Mutating a minibinder against ribosomal protein uS19c

The target is uS19c, a eukaryotic protein of the small ribosomal subunit. Its site is mostly helical, with hydrophobic side chains bordered by charged ones and by stretches of loop.

Target sequence: MSRSLKKGPFVNIKLLEQIYLLNRQNNKQTLKTWSRSSTVLPDMVGHTIAVHNGKQHFPIFISDQMVGHKLGEFVPTRTFRSHIKNDRKVKR

Starting sequence of the 74-residue minibinder: DQEAIIRRYEGDPEMLRLALHRLVHDAEAAGSGIEEVRRVIRRVLREHPDVLEATGTSVLRYARRRVEDFLASQ

A model of the two together, with the target as the first chain:
């Protein structure tokens, strides 16, 4: 277990600075970011961050339980491929 | 440039910490000028010892840790 080398927390510098300035201004406007690998910090709680998923920015409200996780974990994927291919796949 | 940014924020320790973090970020991204930036940061910390105090929000603590790691990685 001793070598469970988790990637240390990473936060994109632009996102970090934007959160600081918004908190200093006591402003809760939505931020856009492309950084799915950024870790959620406590200072982000209460903000809405729109994270790009490859096609569009998806807004995510940050809550306490998300702290320590990466923003990309909360971006919905196209898991519901409201589309056809699935239907032919019969259980096997 | 670096000195102008430092002079601009000398009265604001929190902004100065963020400015130092930006210097660290740029030096790491460039892969050069690291010793020069360390020297600049150490000078700033001698003149403004409260810039890296352990207090502050999680944003400020993150920036402090990144600056400290940069200084220690020699």
């Amino acid at each position: 277990m001793s070598r469970s080398l988790k990637k240390g927390p990473f936060v994109n510098i632009k996102l970090l600075e934007q959160i600081y300035l918004l908190n200093r201004q006591n402003n809760k406007q939505t931020l856009k970011t492309w950084s799915r690998s950024s870790t959620v910090l406590p200072d982000m709680v209460g903000h809405t961050i729109a994270v790009h998923n490859g096609k569009q920015h998806f807004p995510i409200f940050i809550s306490d339980q998300m702290v320590g996780h990466k923003l990309g974990e909360f971006v919905p994927t196209r898991t519901f491929r409201s589309h056809i291919k699935n239907d032919r796949k019969v259980k096997r | 440039d670096q000195e102008a940014i430092i002079r601009r924020y000398e009265g604001d320790p929190e902004m100065l910490r963020l400015a130092l973090h930006r210097l660290v970020h740029d030096a790491e991204a460039a892969g050069s000028g690291i010793e020069e930036v360390r020297r600049v940061i150490r000078r700033v910390l001698r003149e403004h010892p409260d810039v890296l105090e352990a207090t502050g929000t999680s944003v400020l603590r993150y920036a402090r840790r990144r600056v400290e790691d940069f200084l220690a990685s020699q």

The binder's helix 2 lies against target I13, E17 and Y20, and the loop before it reaches target R24. Helix 5 and the loop leading into it cover target V11, L16, I19, Y20, P42 and D43. All structures and outcomes here come from computation, and none reflects a measured affinity.

What happens when binder L18, in helix 2, becomes phenylalanine (L18F)?

Prediction: The mutant scores far below the starting design. L18 rests against target Y20, whereas the mutant cannot be placed reliably on the target. Aromatic rings often pair well, but this space may be too tight for a larger, rigid side chain.

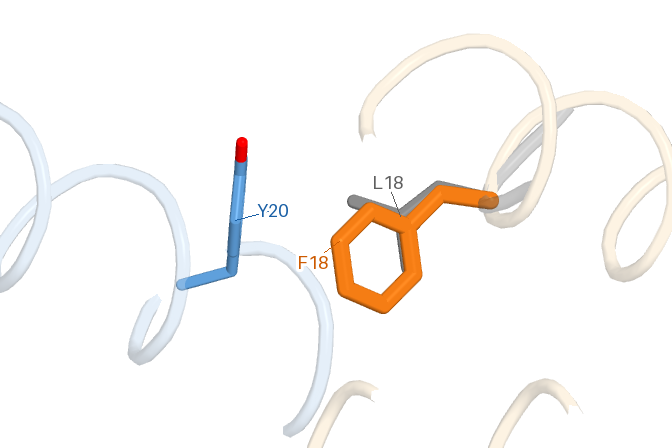
L18F overlaid on the earlier pose beside target Y20, with the old side chain gray, the new one orange and the target blue. In every panel, a dashed line is a polar contact in that particular model; the discussion ignores those that don't recur across predictions.

How does V59K, in helix 5, fare?

Prediction: The modelled interaction gets much weaker. Binder V59 nestles among target L16, I19, Y20 and D43, and its backbone hydrogen-bonds to D43. The mutant has no dependable binding geometry, probably because a long, charged lysine is costly to bury among mostly hydrophobic neighbors.

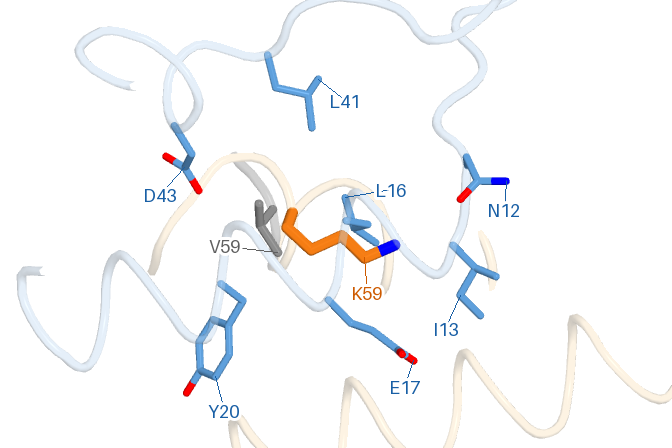
V59K overlaid on the earlier pose, with target residues including L16, E17, Y20 and D43.

What does R17L do in helix 2?

Prediction: This mutation is computed to be favorable, and it is carried forward in the best design so far. Neither arginine nor leucine keeps a lasting contact with the target, so the contacts do not explain the gain. An indirect effect on the binder's helix or charge is possible.

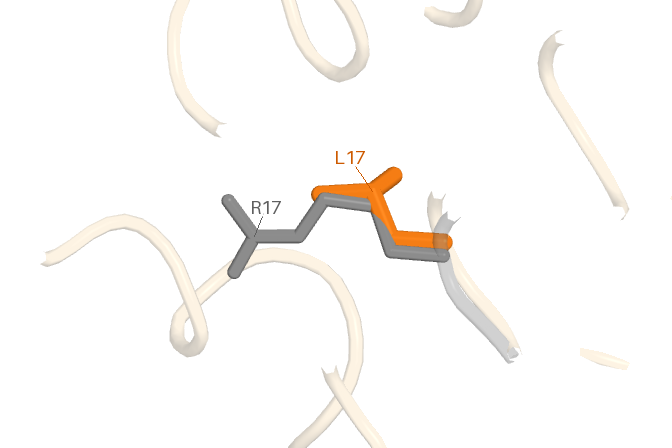
R17L, with no target residue near enough to draw.

What comes of combining E14D, H25V and V59I?

Prediction: The combination is far inferior by the score to the best design so far. Binder E14 touches and hydrogen-bonds to target Y20, H25 meets target I13, and V59 sits against target L16, Y20 and D43. The mutant's placement is uncertain. Aspartate may fall short of Y20, or isoleucine may crowd its neighbors, but no single mutation can be blamed.

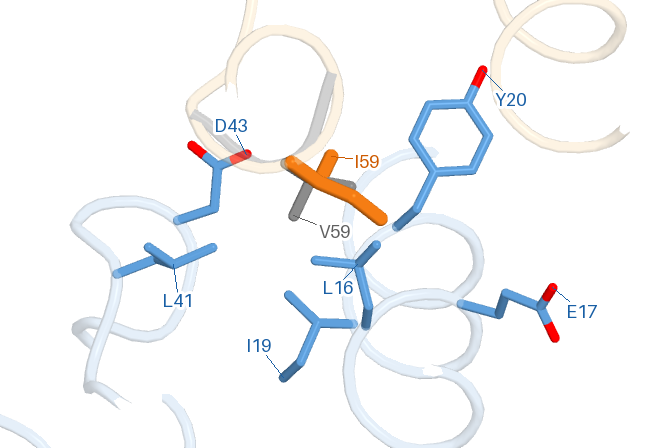
V59I overlaid on the earlier pose, near target L16, I19, Y20 and D43.

And if V59I comes with T57S and L60Q?

Prediction: This mutant scores far below the best design so far. Beforehand, binder T57 hydrogen-bonds to target D43 from the loop, while V59 and L60 both lean on target Y20. Afterward, no convincing complex emerges. A polar glutamine may cover the ring poorly, and V59I is again a suspect, though the effects cannot be separated.

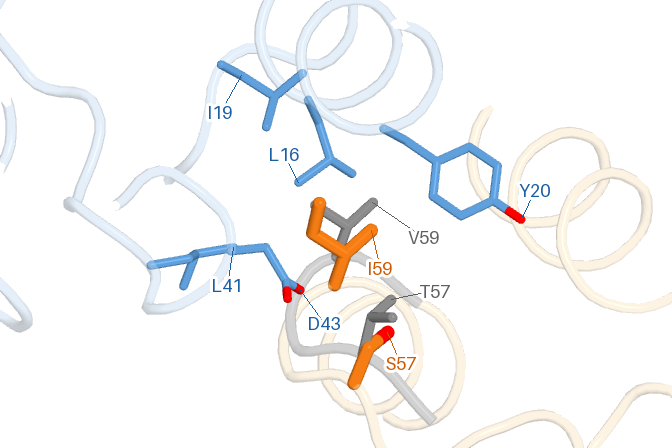
V59I and T57S with target L16, I19, Y20, L41 and D43.

How do L18F, R22K and L60E behave together?

Prediction: They are computed to be strongly unfavorable. Binder L18 and L60 contact target Y20, and R22 lies along target I13 while forming a salt bridge with target E17. The mutant's contacts cannot be read with confidence. Lysine keeps the charge with a shorter reach, and glutamate brings a charge beside an aromatic ring. Since L18F is damaging alone, it could account for the loss without either.

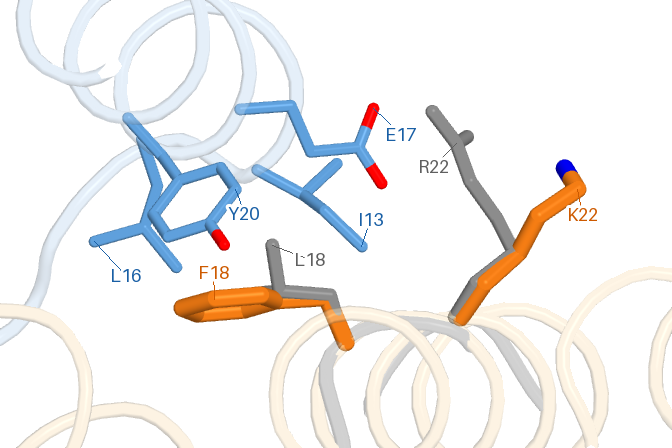
L18F and R22K overlaid on the earlier pose, with target I13, L16, E17 and Y20.

What is the effect of L60F alone?

Prediction: The modelled interaction becomes far weaker. Binder L60 meets target Y20 from helix 5, and with phenylalanine there the binder finds no well-defined position. As the side chain is still hydrophobic, the result suggests that size and shape matter around Y20.

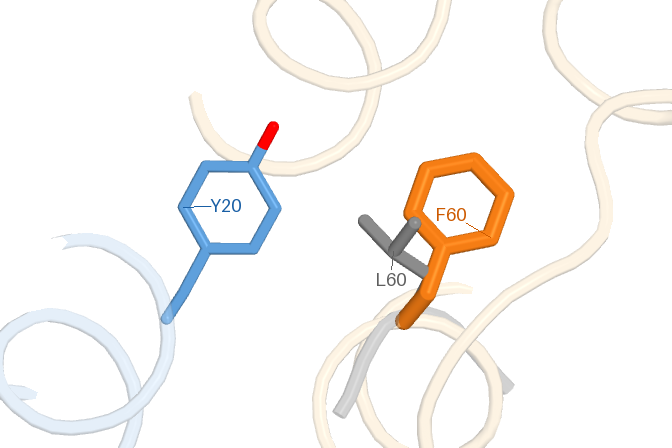
L60F overlaid on the earlier pose beside target Y20.

What follows from D12N, in the loop before helix 2?

Prediction: By the score, the mutant is greatly inferior. Binder D12 forms a salt bridge with target R24, and the asparagine version yields no trustworthy arrangement on the target. Asparagine is nearly the same size but neutral, which points to the negative charge as the useful feature.

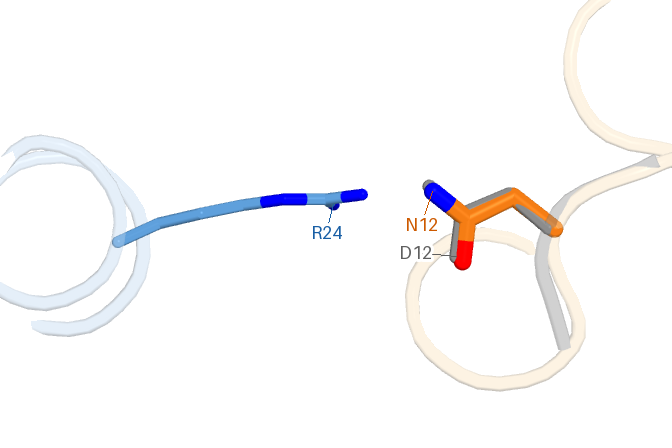
D12N overlaid on the earlier pose beside target R24.

Where does a mutant with E14K, L18I and Y62L land?

Prediction: It scores far below the best design so far. Binder E14 and L18 both engage target Y20. Y62, in helix 5, lies against target F10, V11 and L16 and hydrogen-bonds to the V11 backbone. How the mutant would sit is unresolved. Leucine cannot make a side-chain hydrogen bond, lysine reverses a charge, and isoleucine branches closer to the backbone, so any of them could contribute.

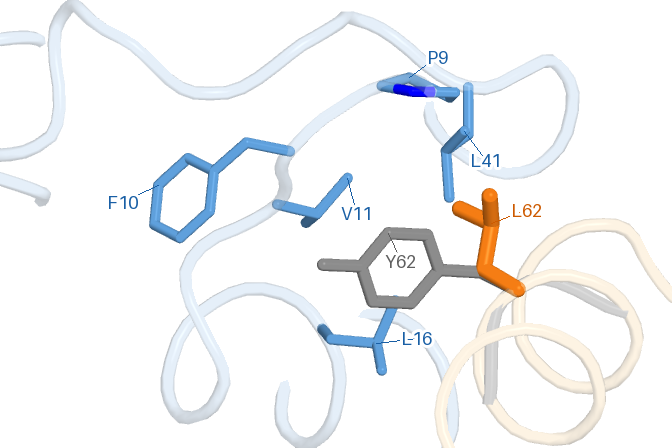
Y62L overlaid on the earlier pose, with target P9, F10, V11, L16 and L41.

What about T57H, in the loop before helix 5?

Prediction: The mutation is computed to be highly unfavorable. Threonine hydrogen-bonds to target D43, while histidine only grazes it. A short hydroxyl side chain seems well placed for this aspartate, and the bulkier ring probably cannot present a hydrogen-bond donor at the same spot.

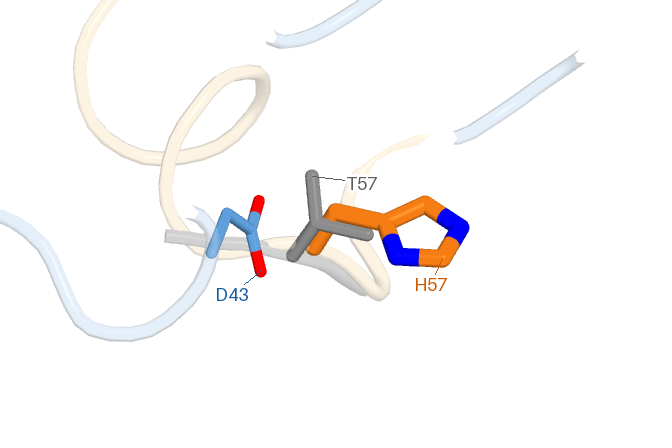
T57H beside target D43.

How does the design respond to H25D in helix 2?

Prediction: Its modelled interaction gets much weaker. Histidine and aspartate both touch target I13, so a lost contact is not the explanation. More plausibly, a negative charge is poorly accommodated against a hydrophobic side chain, and aspartate also tends to destabilize helices.

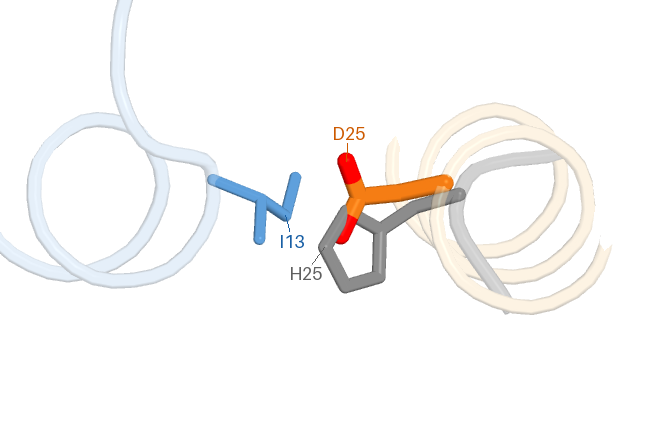
H25D beside target I13.

What does L18F do alone, now that the binder carries R17L?

Prediction: The mutant is far inferior by the score. Leucine's contact with target Y20 again gives way to an uncertain placement of the binder. Seeing this with either residue at binder position 17 supports the idea that phenylalanine itself fits badly.

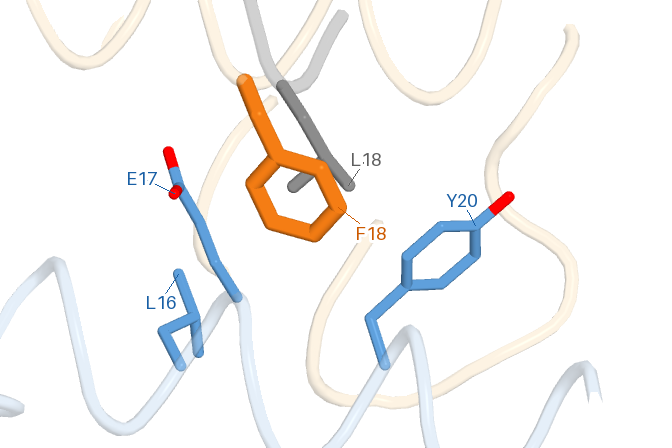
L18F with target L16, E17 and Y20.

What results from E14M, T57N and S58L together?

Prediction: This set is computed to be very unfavorable. Binder E14 hydrogen-bonds to target Y20, and T57 to target D43. S58, at the start of helix 5, touches target P42 and hydrogen-bonds with both the side chain and the backbone of D43. No reliable complex is obtained for the mutant. Methionine and leucine remove polar groups and asparagine repositions one, so lost hydrogen bonds are a reasonable guess, with each mutation's share unknown.

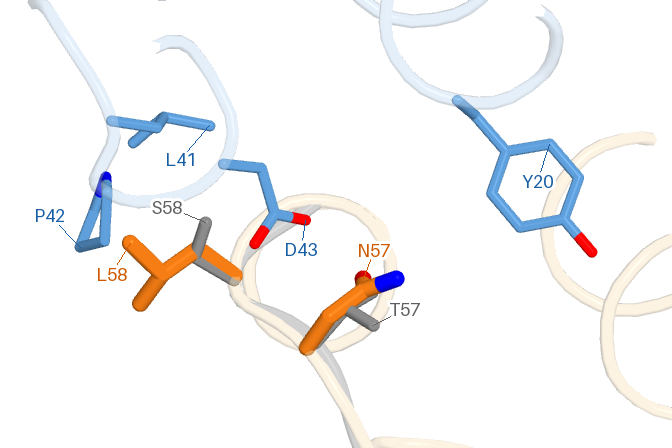
S58L and T57N overlaid on the earlier pose, with target Y20, L41, P42 and D43.

How does exchanging one aromatic residue for another, Y62W, turn out?

Prediction: The mutant scores far below the best design so far. Tryptophan keeps the contacts with target F10, V11 and L16 and also reaches P9, but the hydrogen bond to the V11 backbone disappears. The broader ring apparently cannot make up for a well-placed tyrosine hydroxyl.

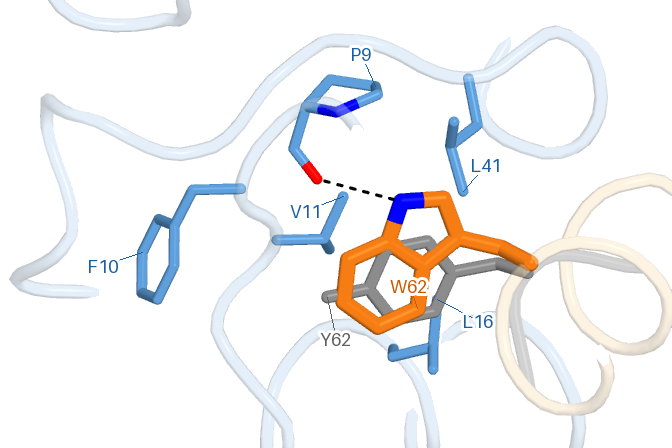
Y62W with target P9, F10, V11, L16 and L41.

What happens with H21Y in helix 2?

Prediction: A much weaker modelled interaction results. Binder H21 rests on target I13, and tyrosine keeps that contact while extending to target L16. These contacts do not account for the loss, though the larger ring might crowd an area that binder V59 and Y62 already cover.

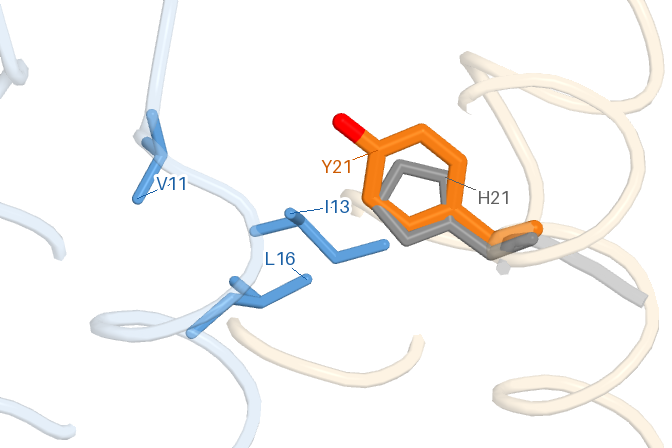
H21Y with target V11, I13 and L16.

How does L23M, also in helix 2, compare?

Prediction: It scores above the best design so far and is kept alongside R17L. Neither leucine nor methionine engages the target in a sustained way. The flexible methionine might adjust the binder's own packing, but the interface offers no direct explanation.

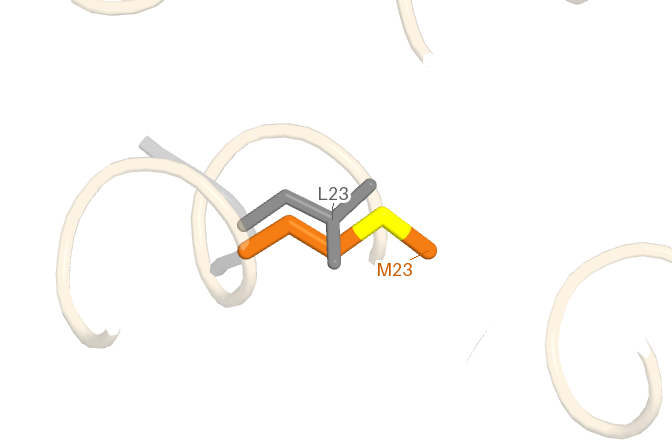
L23M, with no target residue within drawing distance.

What do H25V, T57S and R66Q do as a group?

Prediction: The modelled interaction gets stronger, and all three mutations join the best design so far. Valine takes over histidine's contact with target I13, serine preserves the hydrogen bond to target D43, and binder position 66, in helix 5, has no persistent target contact before or after.

A hydrophobic valine plausibly suits I13, and serine retains the hydroxyl that T57H removes, but the gain cannot be assigned to one mutation. H25V and T57S each appear earlier in a low-scoring mutant containing V59I, which adds to the suspicion of V59I without isolating it.

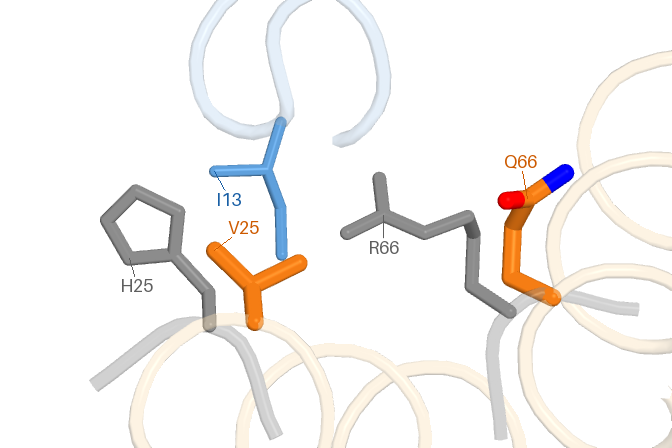
H25V and R66Q, with target I13.

What is the outcome of V59M?

Prediction: The mutant is inferior by the score, so valine stays. Methionine contacts the same target residues, L16, I19, Y20 and D43, but the backbone hydrogen bond to D43 is lost. Elsewhere, binder M15 gains a contact with target L21. The longer side chain may nudge the start of helix 5 out of position, at a cost the new contact does not repay.

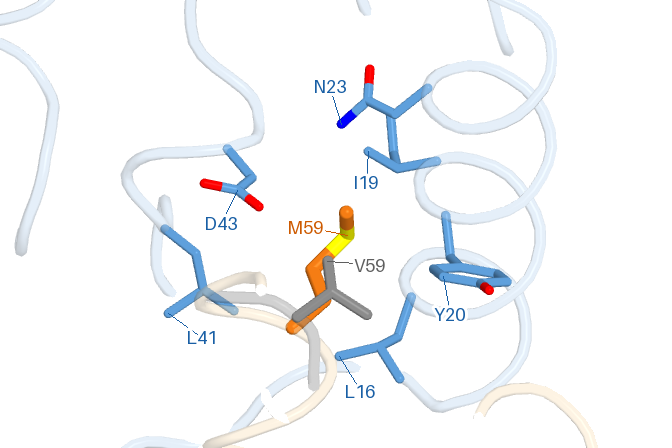
V59M with target L16, I19, Y20, N23, L41 and D43.

What if M23L restores the binder's original leucine?

Prediction: The mutant scores about level with the best design so far, which keeps M23. Once again, neither residue holds a contact with the target. The earlier advantage of methionine does not show in this background, so it may depend on the surrounding sequence or partly reflect variation between predictions.

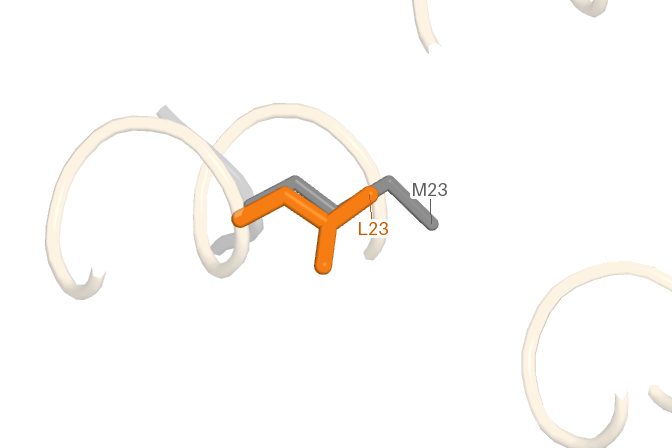
M23L, with no target residue close enough to show.

The best design overall carries R17L, L23M, H25V, T57S and R66Q. It scores far above the starting design, and its interface is predicted with confidence.

Its sequence is: DQEAIIRRYEGDPEMLLLALHRMVVDAEAAGSGIEEVRRVIRRVLREHPDVLEATGSSVLRYARRQVEDFLASQ

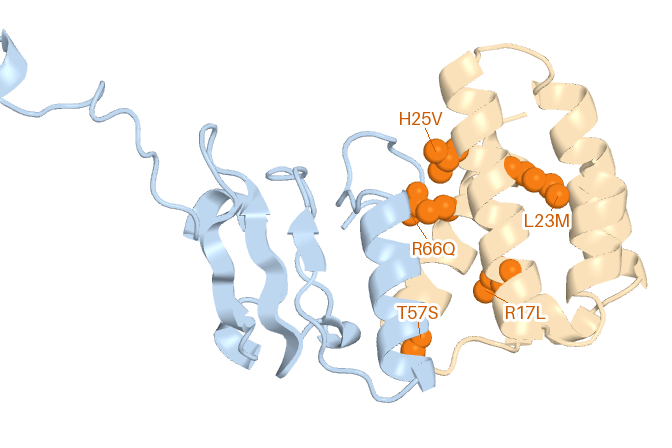
The whole final complex, with the target pale blue, the binder pale orange and the side chains that differ from the start as orange spheres.

What does this target want from a binder?

The predictions favor closely fitted, nonaromatic hydrophobic side chains around target Y20: leucines at binder positions 18 and 60, and a compact valine at 59 that also meets target L16 and I19. Binder E14 and M15 complete the surroundings of Y20, although E14 is never changed alone and M15 is untested. Target I13 is covered by binder H21, R22 and V25, with valine supported only as part of a combination.

Around that core, the predictions favor specific polar partners. Target R24 pairs with a negative charge at binder position 12, and target E17 with binder R22. Target D43 takes hydrogen bonds from small hydroxyl residues at binder positions 57 and 58 and from the backbone at the start of helix 5. Tyrosine at binder position 62 both covers the target's loop and hydrogen-bonds to its V11 backbone.

The changes to avoid in the binder, by these predictions, are phenylalanine at 18 or 60, larger rings at 21 or 62, histidine at 57, lysine or methionine at 59, aspartate at 25, and loss of the charge at 12. Reaching more of the target is not enough to improve the modelled interaction, particularly when an existing hydrogen bond is given up.